Engineer: The target is a DUF4157 domain-containing protein from Gammaproteobacteria: MINNNYVPEWYETPFQHLNYTLVRNQIQLDILFDTVKAPFKFLDGGADARVNFTQGYAIVQIAESNQWDLMQIHGLLLHEAVHIWQEIKLLMGENDPSVEFEAYSIQALAQDLFEMYEQSEISHELDK

The starting minibinder is: GEEKKKEIIKIMFEKRLKYLLSNLIGMVRDAKRIVEEVIEMALNPGNMDEKEFIKKVKAVLYLLVMIPDTIIKIIKAIIKYKKANQ

Predicted complex (target, then binder):
């Protein structure tokens, strides 16, 4: 299921206000300590997915579950993409973004999270 | 093993490239449409809603940042794929 060779990579938001990545467990999150400098517990509080923000970084966390199909997974990741967009708006001081900028920003964030999720799962396909 | 790994890397690259190109094409098309709307409003100033005009100009300016950002993501994806094929 989880790719043991997955190393989280940083993607940049439009206007480069944030760098964001995705982790699947505490081990992958701990790799990021040299960069974020503010350790925290993976999915603290027991959520299915969560994003934490720390000084220019956004860290999306999503657990492994054999009960989730792709529709549920994409829904969880889309939810977190919206939270990243909300943070970008705050960092920009933008109270009234154009509808196209908002839609394309959320779309790009969500598609990047979907791609990172697939990268975090690639060892499952290789192990078969 | 190695054959399956290369095939998966290729599939993931092709998926990412496909959505980035689709997004780029959509952004360019929308920027063109909004520029045309801005010009139409500027040519009919007696009926122009200034607040809407400023919003449309801002929308074009935001797309002009997102387009290069998307191009950079495409370039990074190509470079990453070339490295994986070495």
């Amino acid at each position: 299921m989880i790719n043991n060779n997955y190393v989280p990579e940083w993607y940049e938001t439009p206007f480069q206000h944030l760098n964001y990545t995705l982790v699947r467990n505490q081990i992958q999150l701990d790799i990021l300590f040299d960069t974020v400098k503010a350790p925290f517990k993976f999915l603290d509080g027991g959520a299915d997915a969560r994003v934490n923000f720390t000084q220019g970084y956004a860290i999306v966390q999503i657990a492994e579950s054999n009960q989730w199909d792709l529709m549920q997974i994409h829904g969880l990741l889309l939810h977190e993409a919206v939270h990243i967009w909300q943070e970008i708006k705050l960092l920009m001081g933008e109270n009234d973004p154009s509808v196209e900028f908002e839609a394309y920003s959320i779309q790009a964030l969500a598609q990047d999270l979907f791609e990172m999720y697939e990268q975090s799962e690639i060892s499952h396909e290789l192990d078969k | 093993g190695e054959e399956k790994k290369k095939e998966i890397i290729k599939i993931m690259f092709e998926k990412r490239l496909k959505y980035l190109l689709s997004n780029l094409i959509g952004m360019v098309r929308d920027a063109k449409r909004i520029v045309e709307e801005v010009i139409e409003m500027a040519l009919n100033p007696g009926n122009m809603d200034e607040k809407e005009f400023i919003k449309k100009v801002k929308a074009v300016l935001y797309l002009l940042v997102m387009i290069p950002d998307t191009i950079i993501k495409i370039i990074k994806a190509i470079i990453k794929y070339k490295k994986a094929n070495q």

Analyst: Every structure and change in binding here is predicted, not measured.

Engineer: Can swapping the binder's isoleucine 8 to valine, methionine 12 to leucine, arginine 16 to alanine and lysine 73 to isoleucine be considered beneficial?

Analyst: No, it is predicted to be highly detrimental. The design cannot be placed reliably. Ile8 and Met12 originally lie against the target's Ile122, while Arg16 and Lys73 form salt bridges with its Asp112. Losing both positive charges may matter, but no swap is isolated.

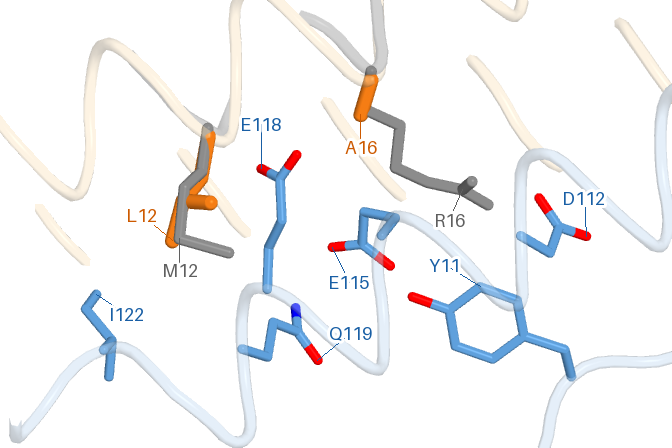
Methionine 12 to leucine and arginine 16 to alanine, overlaid on the earlier pose near Asp112, Glu115 and Ile122, with old side chains gray, new ones orange and target residues blue. Here and below, any dashes link polar atoms that lie close in one sampled model; only those that persist from model to model count as bonds in the text.

Engineer: How do tyrosine 19 to phenylalanine, methionine 27 to phenylalanine and tyrosine 62 to leucine look for binding?

Analyst: Poor; predicted binding deteriorates sharply, with no dependable pose. The swaps remove hydroxyls that hydrogen-bond to the target, including Tyr62's to Glu94. Leucine may also fit poorly where that ring meets the target's Phe15, Met92 and Phe101.

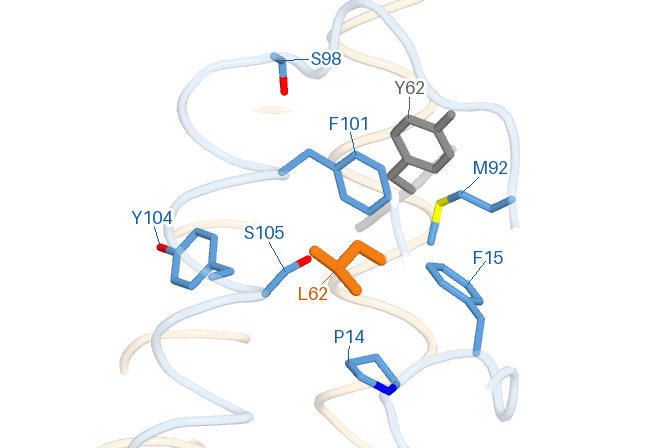
Tyrosine 62 to leucine, near the target's Phe15, Met92 and Phe101.

Engineer: After lysine 15 to glutamate, methionine 27 to leucine and methionine 66 to aspartate, does binding go down?

Analyst: Yes, it is expected to fall steeply, and the placement is uncertain. Glu15 would put a negative charge by the target's Glu118, formerly Lys15's partner. Asp66 would put another against its Pro14, Phe101 and Tyr104, a surface suited to greasy methionine.

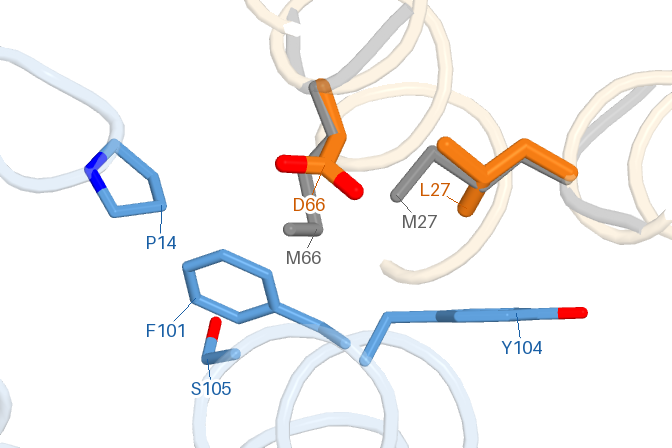
Methionine 66 to aspartate and methionine 27 to leucine, overlaid on the earlier pose near the target's Pro14, Phe101 and Tyr104.

Engineer: Do arginine 16 to threonine, aspartate 30 to leucine and aspartate 69 to serine give better affinity than the incumbent, still our starting design?

Analyst: No, much poorer predicted affinity. Threonine cannot keep the salt bridge to the target's Asp112, nor leucine the hydrogen bond to its Tyr104. Without a trustworthy pose, the cause stays open.

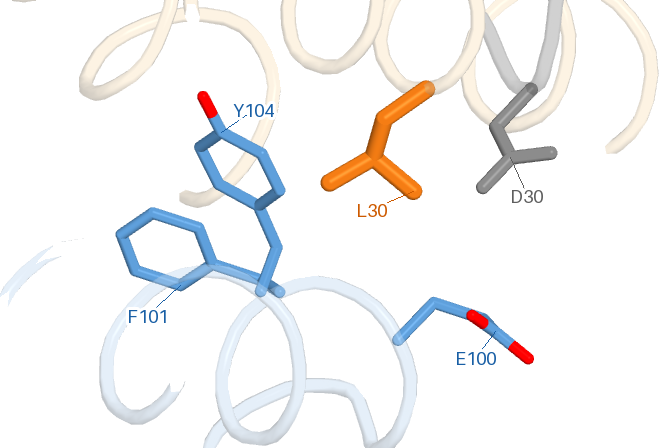
Aspartate 30 to leucine, near the target's Glu100, Phe101 and Tyr104.

Engineer: Are asparagine 23 to leucine, alanine 59 to glycine and proline 68 to leucine beneficial?

Analyst: Yes, they are predicted to be, and this becomes the incumbent. On the first helix, Asn23's hydrogen bonds to the target's Gln107 and Gln111 give way to Leu23 nestling against Tyr104, Gln107 and Ala108. Burying nonpolar surface plausibly helps. Position 59 only grazes the target and 68 has no lasting contact, but either could act through the binder's shape.

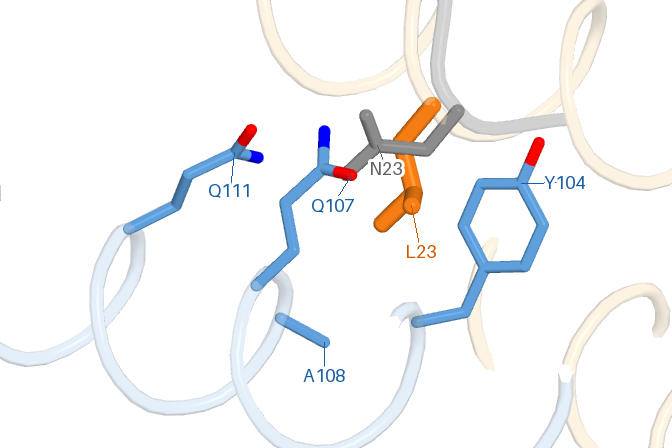
Asparagine 23 to leucine, near the target's Tyr104, Gln107 and Ala108.

Engineer: How do lysine 5 to arginine, isoleucine 8 to lysine, lysine 55 to isoleucine and lysine 73 to valine look?

Analyst: Poor; modelled binding deteriorates greatly. Lys8 still reaches the target's Leu126, but Arg5 leaves it. The salt bridges from Lys55 to the target's Asp96 and from Lys73 to its Asp112 vanish, probably a costly loss on this acidic surface.

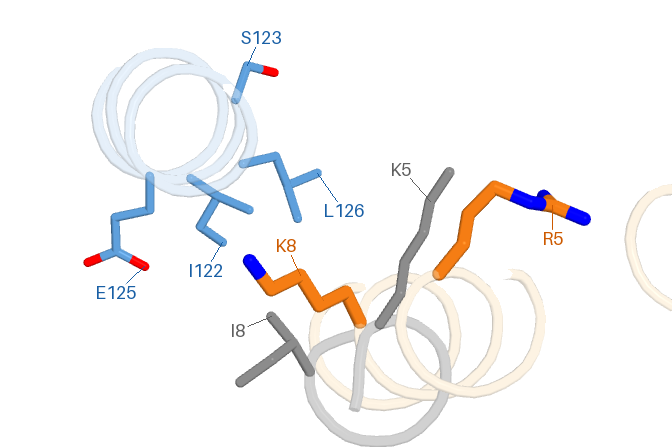
Isoleucine 8 to lysine and lysine 5 to arginine, near the target's Ile122 and Leu126.

Engineer: With arginine 16 to glutamine and lysine 73 to isoleucine, does binding drop?

Analyst: Yes, the predicted drop is large. Gln16 hydrogen-bonds to the target's Glu115, and Ile73 makes no stable contact. The target's Asp112 loses both positive partners, and a neutral hydrogen bond apparently cannot compensate.

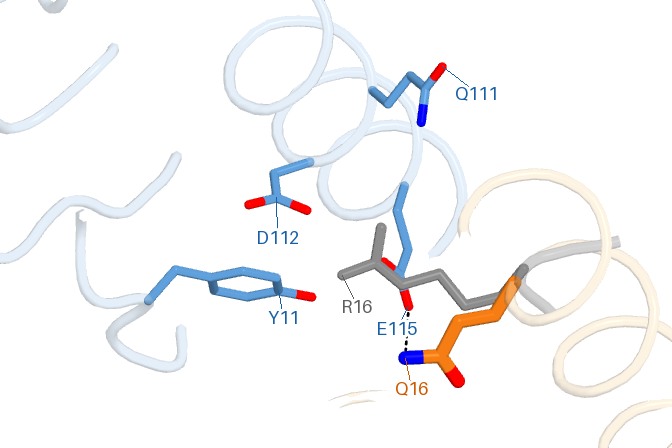
Arginine 16 to glutamine, near the target's Asp112 and Glu115.

Engineer: Do tyrosine 19 to isoleucine and aspartate 30 to serine beat the incumbent's affinity?

Analyst: Yes, computed affinity is better, and both carry forward. Ile19 rests against the target's Gln111, which Tyr19 only brushes in the previous incumbent. Ser30 gives up a hydrogen bond to the target's Tyr104 but removes a negative charge beside its Glu100. Closer packing, less repulsion or both could explain the gain.

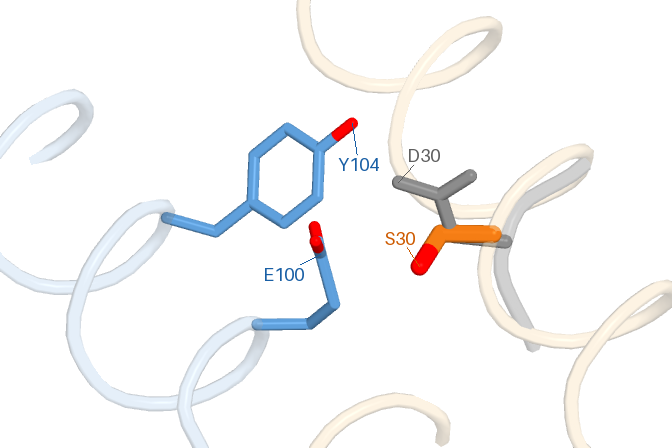
Aspartate 30 to serine, near the target's Glu100 and Tyr104.

Engineer: Can lysine 5 to isoleucine, isoleucine 8 to tryptophan and lysine 73 to asparagine be regarded as helpful?

Analyst: No, they are predicted to be very harmful, and no reliable complex emerges. Tryptophan may crowd the target's Ile122 and Leu126, where Ile8 fits, and neutral asparagine cannot keep the salt bridge to its Asp112.

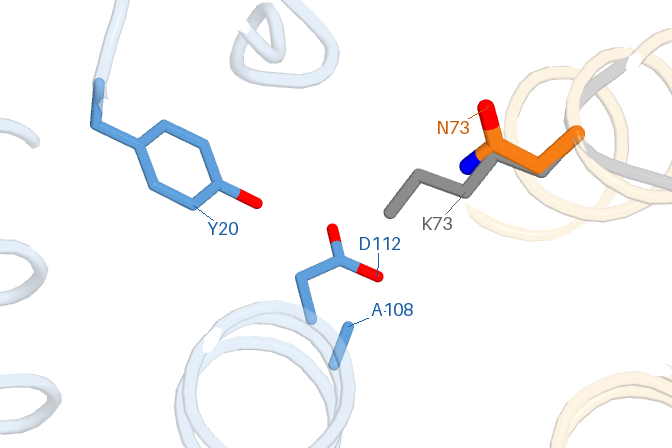
Lysine 73 to asparagine, overlaid on the earlier pose near the target's Tyr20, Ala108 and Asp112.

Engineer: How do arginine 16 to lysine and methionine 27 to tryptophan look?

Analyst: Poor; predicted binding is far weaker. Lys16 stays positive but pairs with the target's Glu115 instead of Asp112. Trp27 spreads beyond the target's Tyr104 to Phe101 and Ser105, while the binder's Leu23 and Gly26 lose their hold on Tyr104. The bulky ring may be displacing its neighbors.

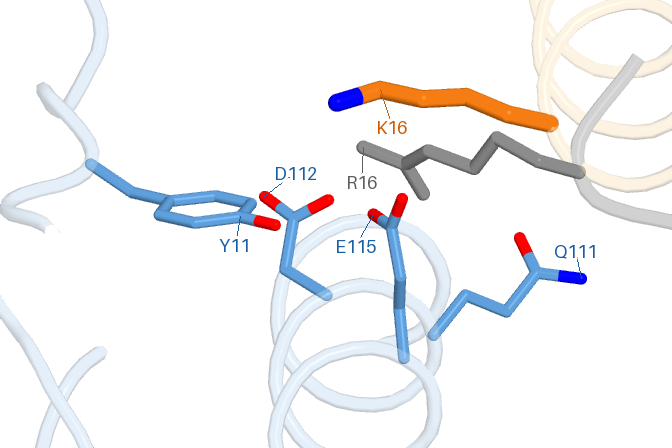
Arginine 16 to lysine, near the target's Asp112 and Glu115.

Engineer: After lysine 5 to isoleucine, lysine 73 to tyrosine and lysine 80 to leucine, does binding weaken?

Analyst: Yes, greatly in the prediction, which settles on no credible pose. Three positive charges go, including the second helix's partners for the target's Asp112 and Glu9. That suggests charge matching matters, without singling out one lysine.

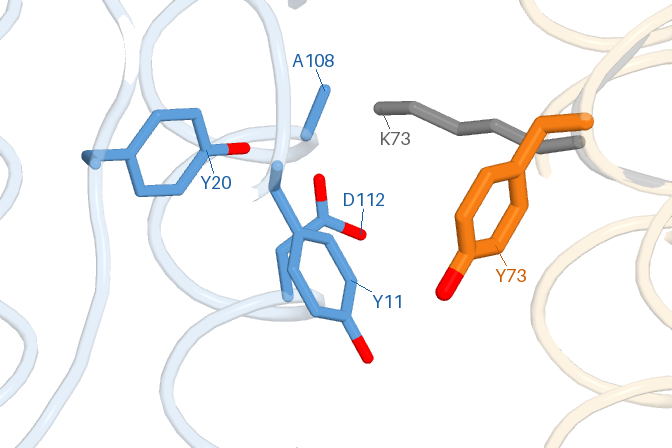
Lysine 73 to tyrosine, overlaid on the earlier pose near the target's Tyr11, Tyr20 and Asp112.

Engineer: Do lysine 5 to serine and methionine 66 to arginine improve on the incumbent's affinity?

Analyst: No, expected affinity is much poorer, and the binder shifts. Ser5 lets go of the target's Leu126. Arg66 keeps methionine's contacts with the target's Pro14, Tyr104 and Ser105 but loses Phe101. Taken with the aspartate design, this suggests that patch tolerates neither charge.

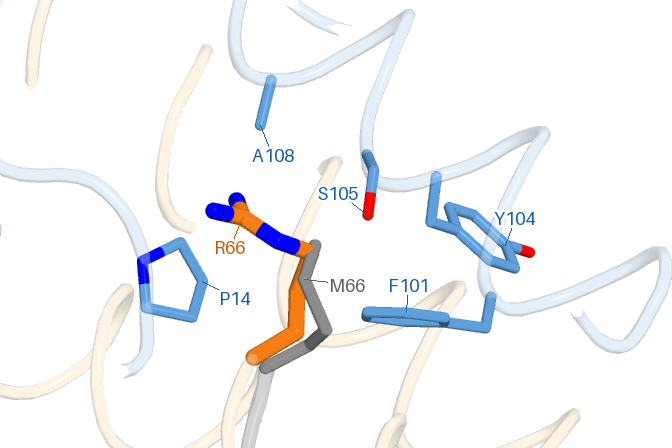
Methionine 66 to arginine, near the target's Pro14, Phe101 and Tyr104.

Engineer: Are lysine 5 to arginine, isoleucine 19 to tyrosine and leucine 23 to asparagine beneficial?

Analyst: No, they are predicted to be detrimental. Tyr19 and Asn23 recover their original hydrogen bonds around the target's Gln107, Gln111 and Asp112, but Leu23's packing is gone, and Arg5 loses touch with the target's Leu126. Nonpolar contact may be worth more here than polar bonds that compete with water.

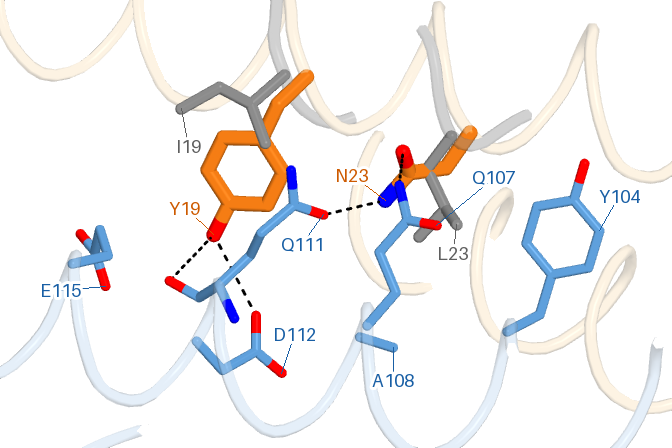
Leucine 23 to asparagine and isoleucine 19 to tyrosine, near the target's Tyr104, Gln107, Gln111 and Asp112.

Engineer: How do lysine 15 to arginine and leucine 63 to methionine look?

Analyst: Unremarkable, with predicted binding about unchanged, so the incumbent stays. Arg15 forms a salt bridge with the target's Glu118, which Lys15 only skims, and position 63 trades the target's Glu100 for Phe101 and Tyr104. The contacts don't explain why nothing is gained.

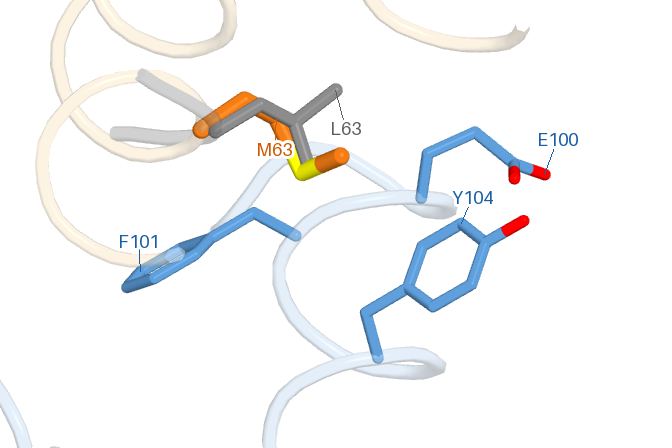
Leucine 63 to methionine, near the target's Glu100, Phe101 and Tyr104.

Engineer: With arginine 16 to glutamate and tyrosine 62 to phenylalanine, does binding go down?

Analyst: Yes, modelled binding falls a long way. Glu16 abandons the target's Asp112 and sits near its Glu115, where like charges probably repel. Phe62 keeps the ring's nonpolar contacts but loses the hydrogen bond to the target's Glu94. Either could contribute.

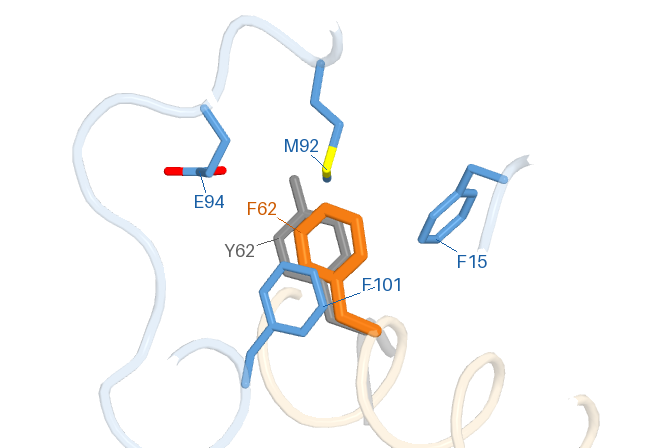
Tyrosine 62 to phenylalanine, near the target's Phe15, Met92, Glu94 and Phe101.

Engineer: Do lysine 5 to arginine, methionine 12 to histidine, leucine 43 to lysine and alanine 77 to serine give better affinity than the incumbent?

Analyst: Yes, better predicted affinity, and all four are kept. His12 gives up methionine's contact with the target's Glu118 but stays against Gln119 and Ile122, adding hydrogen bonds to Glu115 and Gln119. A polar ring plausibly suits this mixed surface, though its share is not isolated. Arg5 holds the target's Leu126 here, while positions 43 and 77 have no consistent target contact.

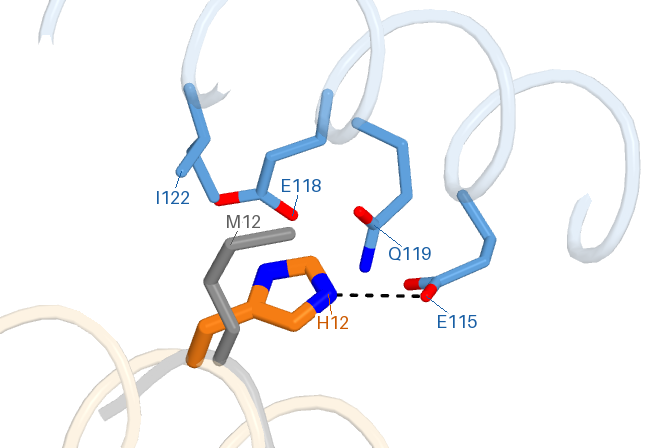
Methionine 12 to histidine, near the target's Glu115, Gln119 and Ile122.

Engineer: Which design is best overall?

Analyst: That one, predicted to bind far better than the start, with a confidently modelled interface: GEEKRKEIIKIHFEKRLKILLSLLIGMVRSAKRIVEEVIEMAKNPGNMDEKEFIKKVKGVLYLLVMILDTIIKIIKSIIKYKKANQ

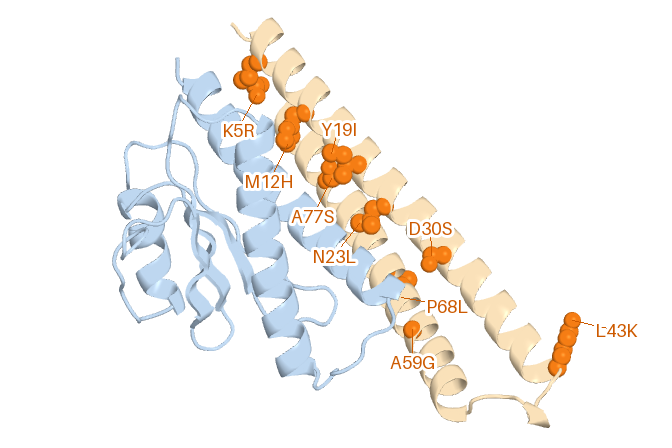
The final complex, with the target pale blue, the binder pale orange and side chains that differ from the start as orange spheres.

Engineer: What does this target want from a binder?

Analyst: The predictions favor a nonpolar center flanked by positive charges. The binder's Leu23, Met27, Leu63 and Met66 gather around the target's Tyr104, and Tyr62 supplies a ring for its Phe15, Met92 and Phe101 and a hydroxyl for its Glu94. Along the first helix, they favor nonpolar Ile8 and Ile19, hydrogen-bonding His12, and a small neutral residue at 30.

They also favor keeping Arg16 and Lys73 beside the target's Asp112: every design replacing either fares far worse, though always alongside other swaps. The binder's Lys15, Arg33, Lys55, Lys58 and Lys80 meet further acidic residues. The predictions argue against negative charges facing those acids, either charge at 66 and, more tentatively, bulky rings at 8 and 27.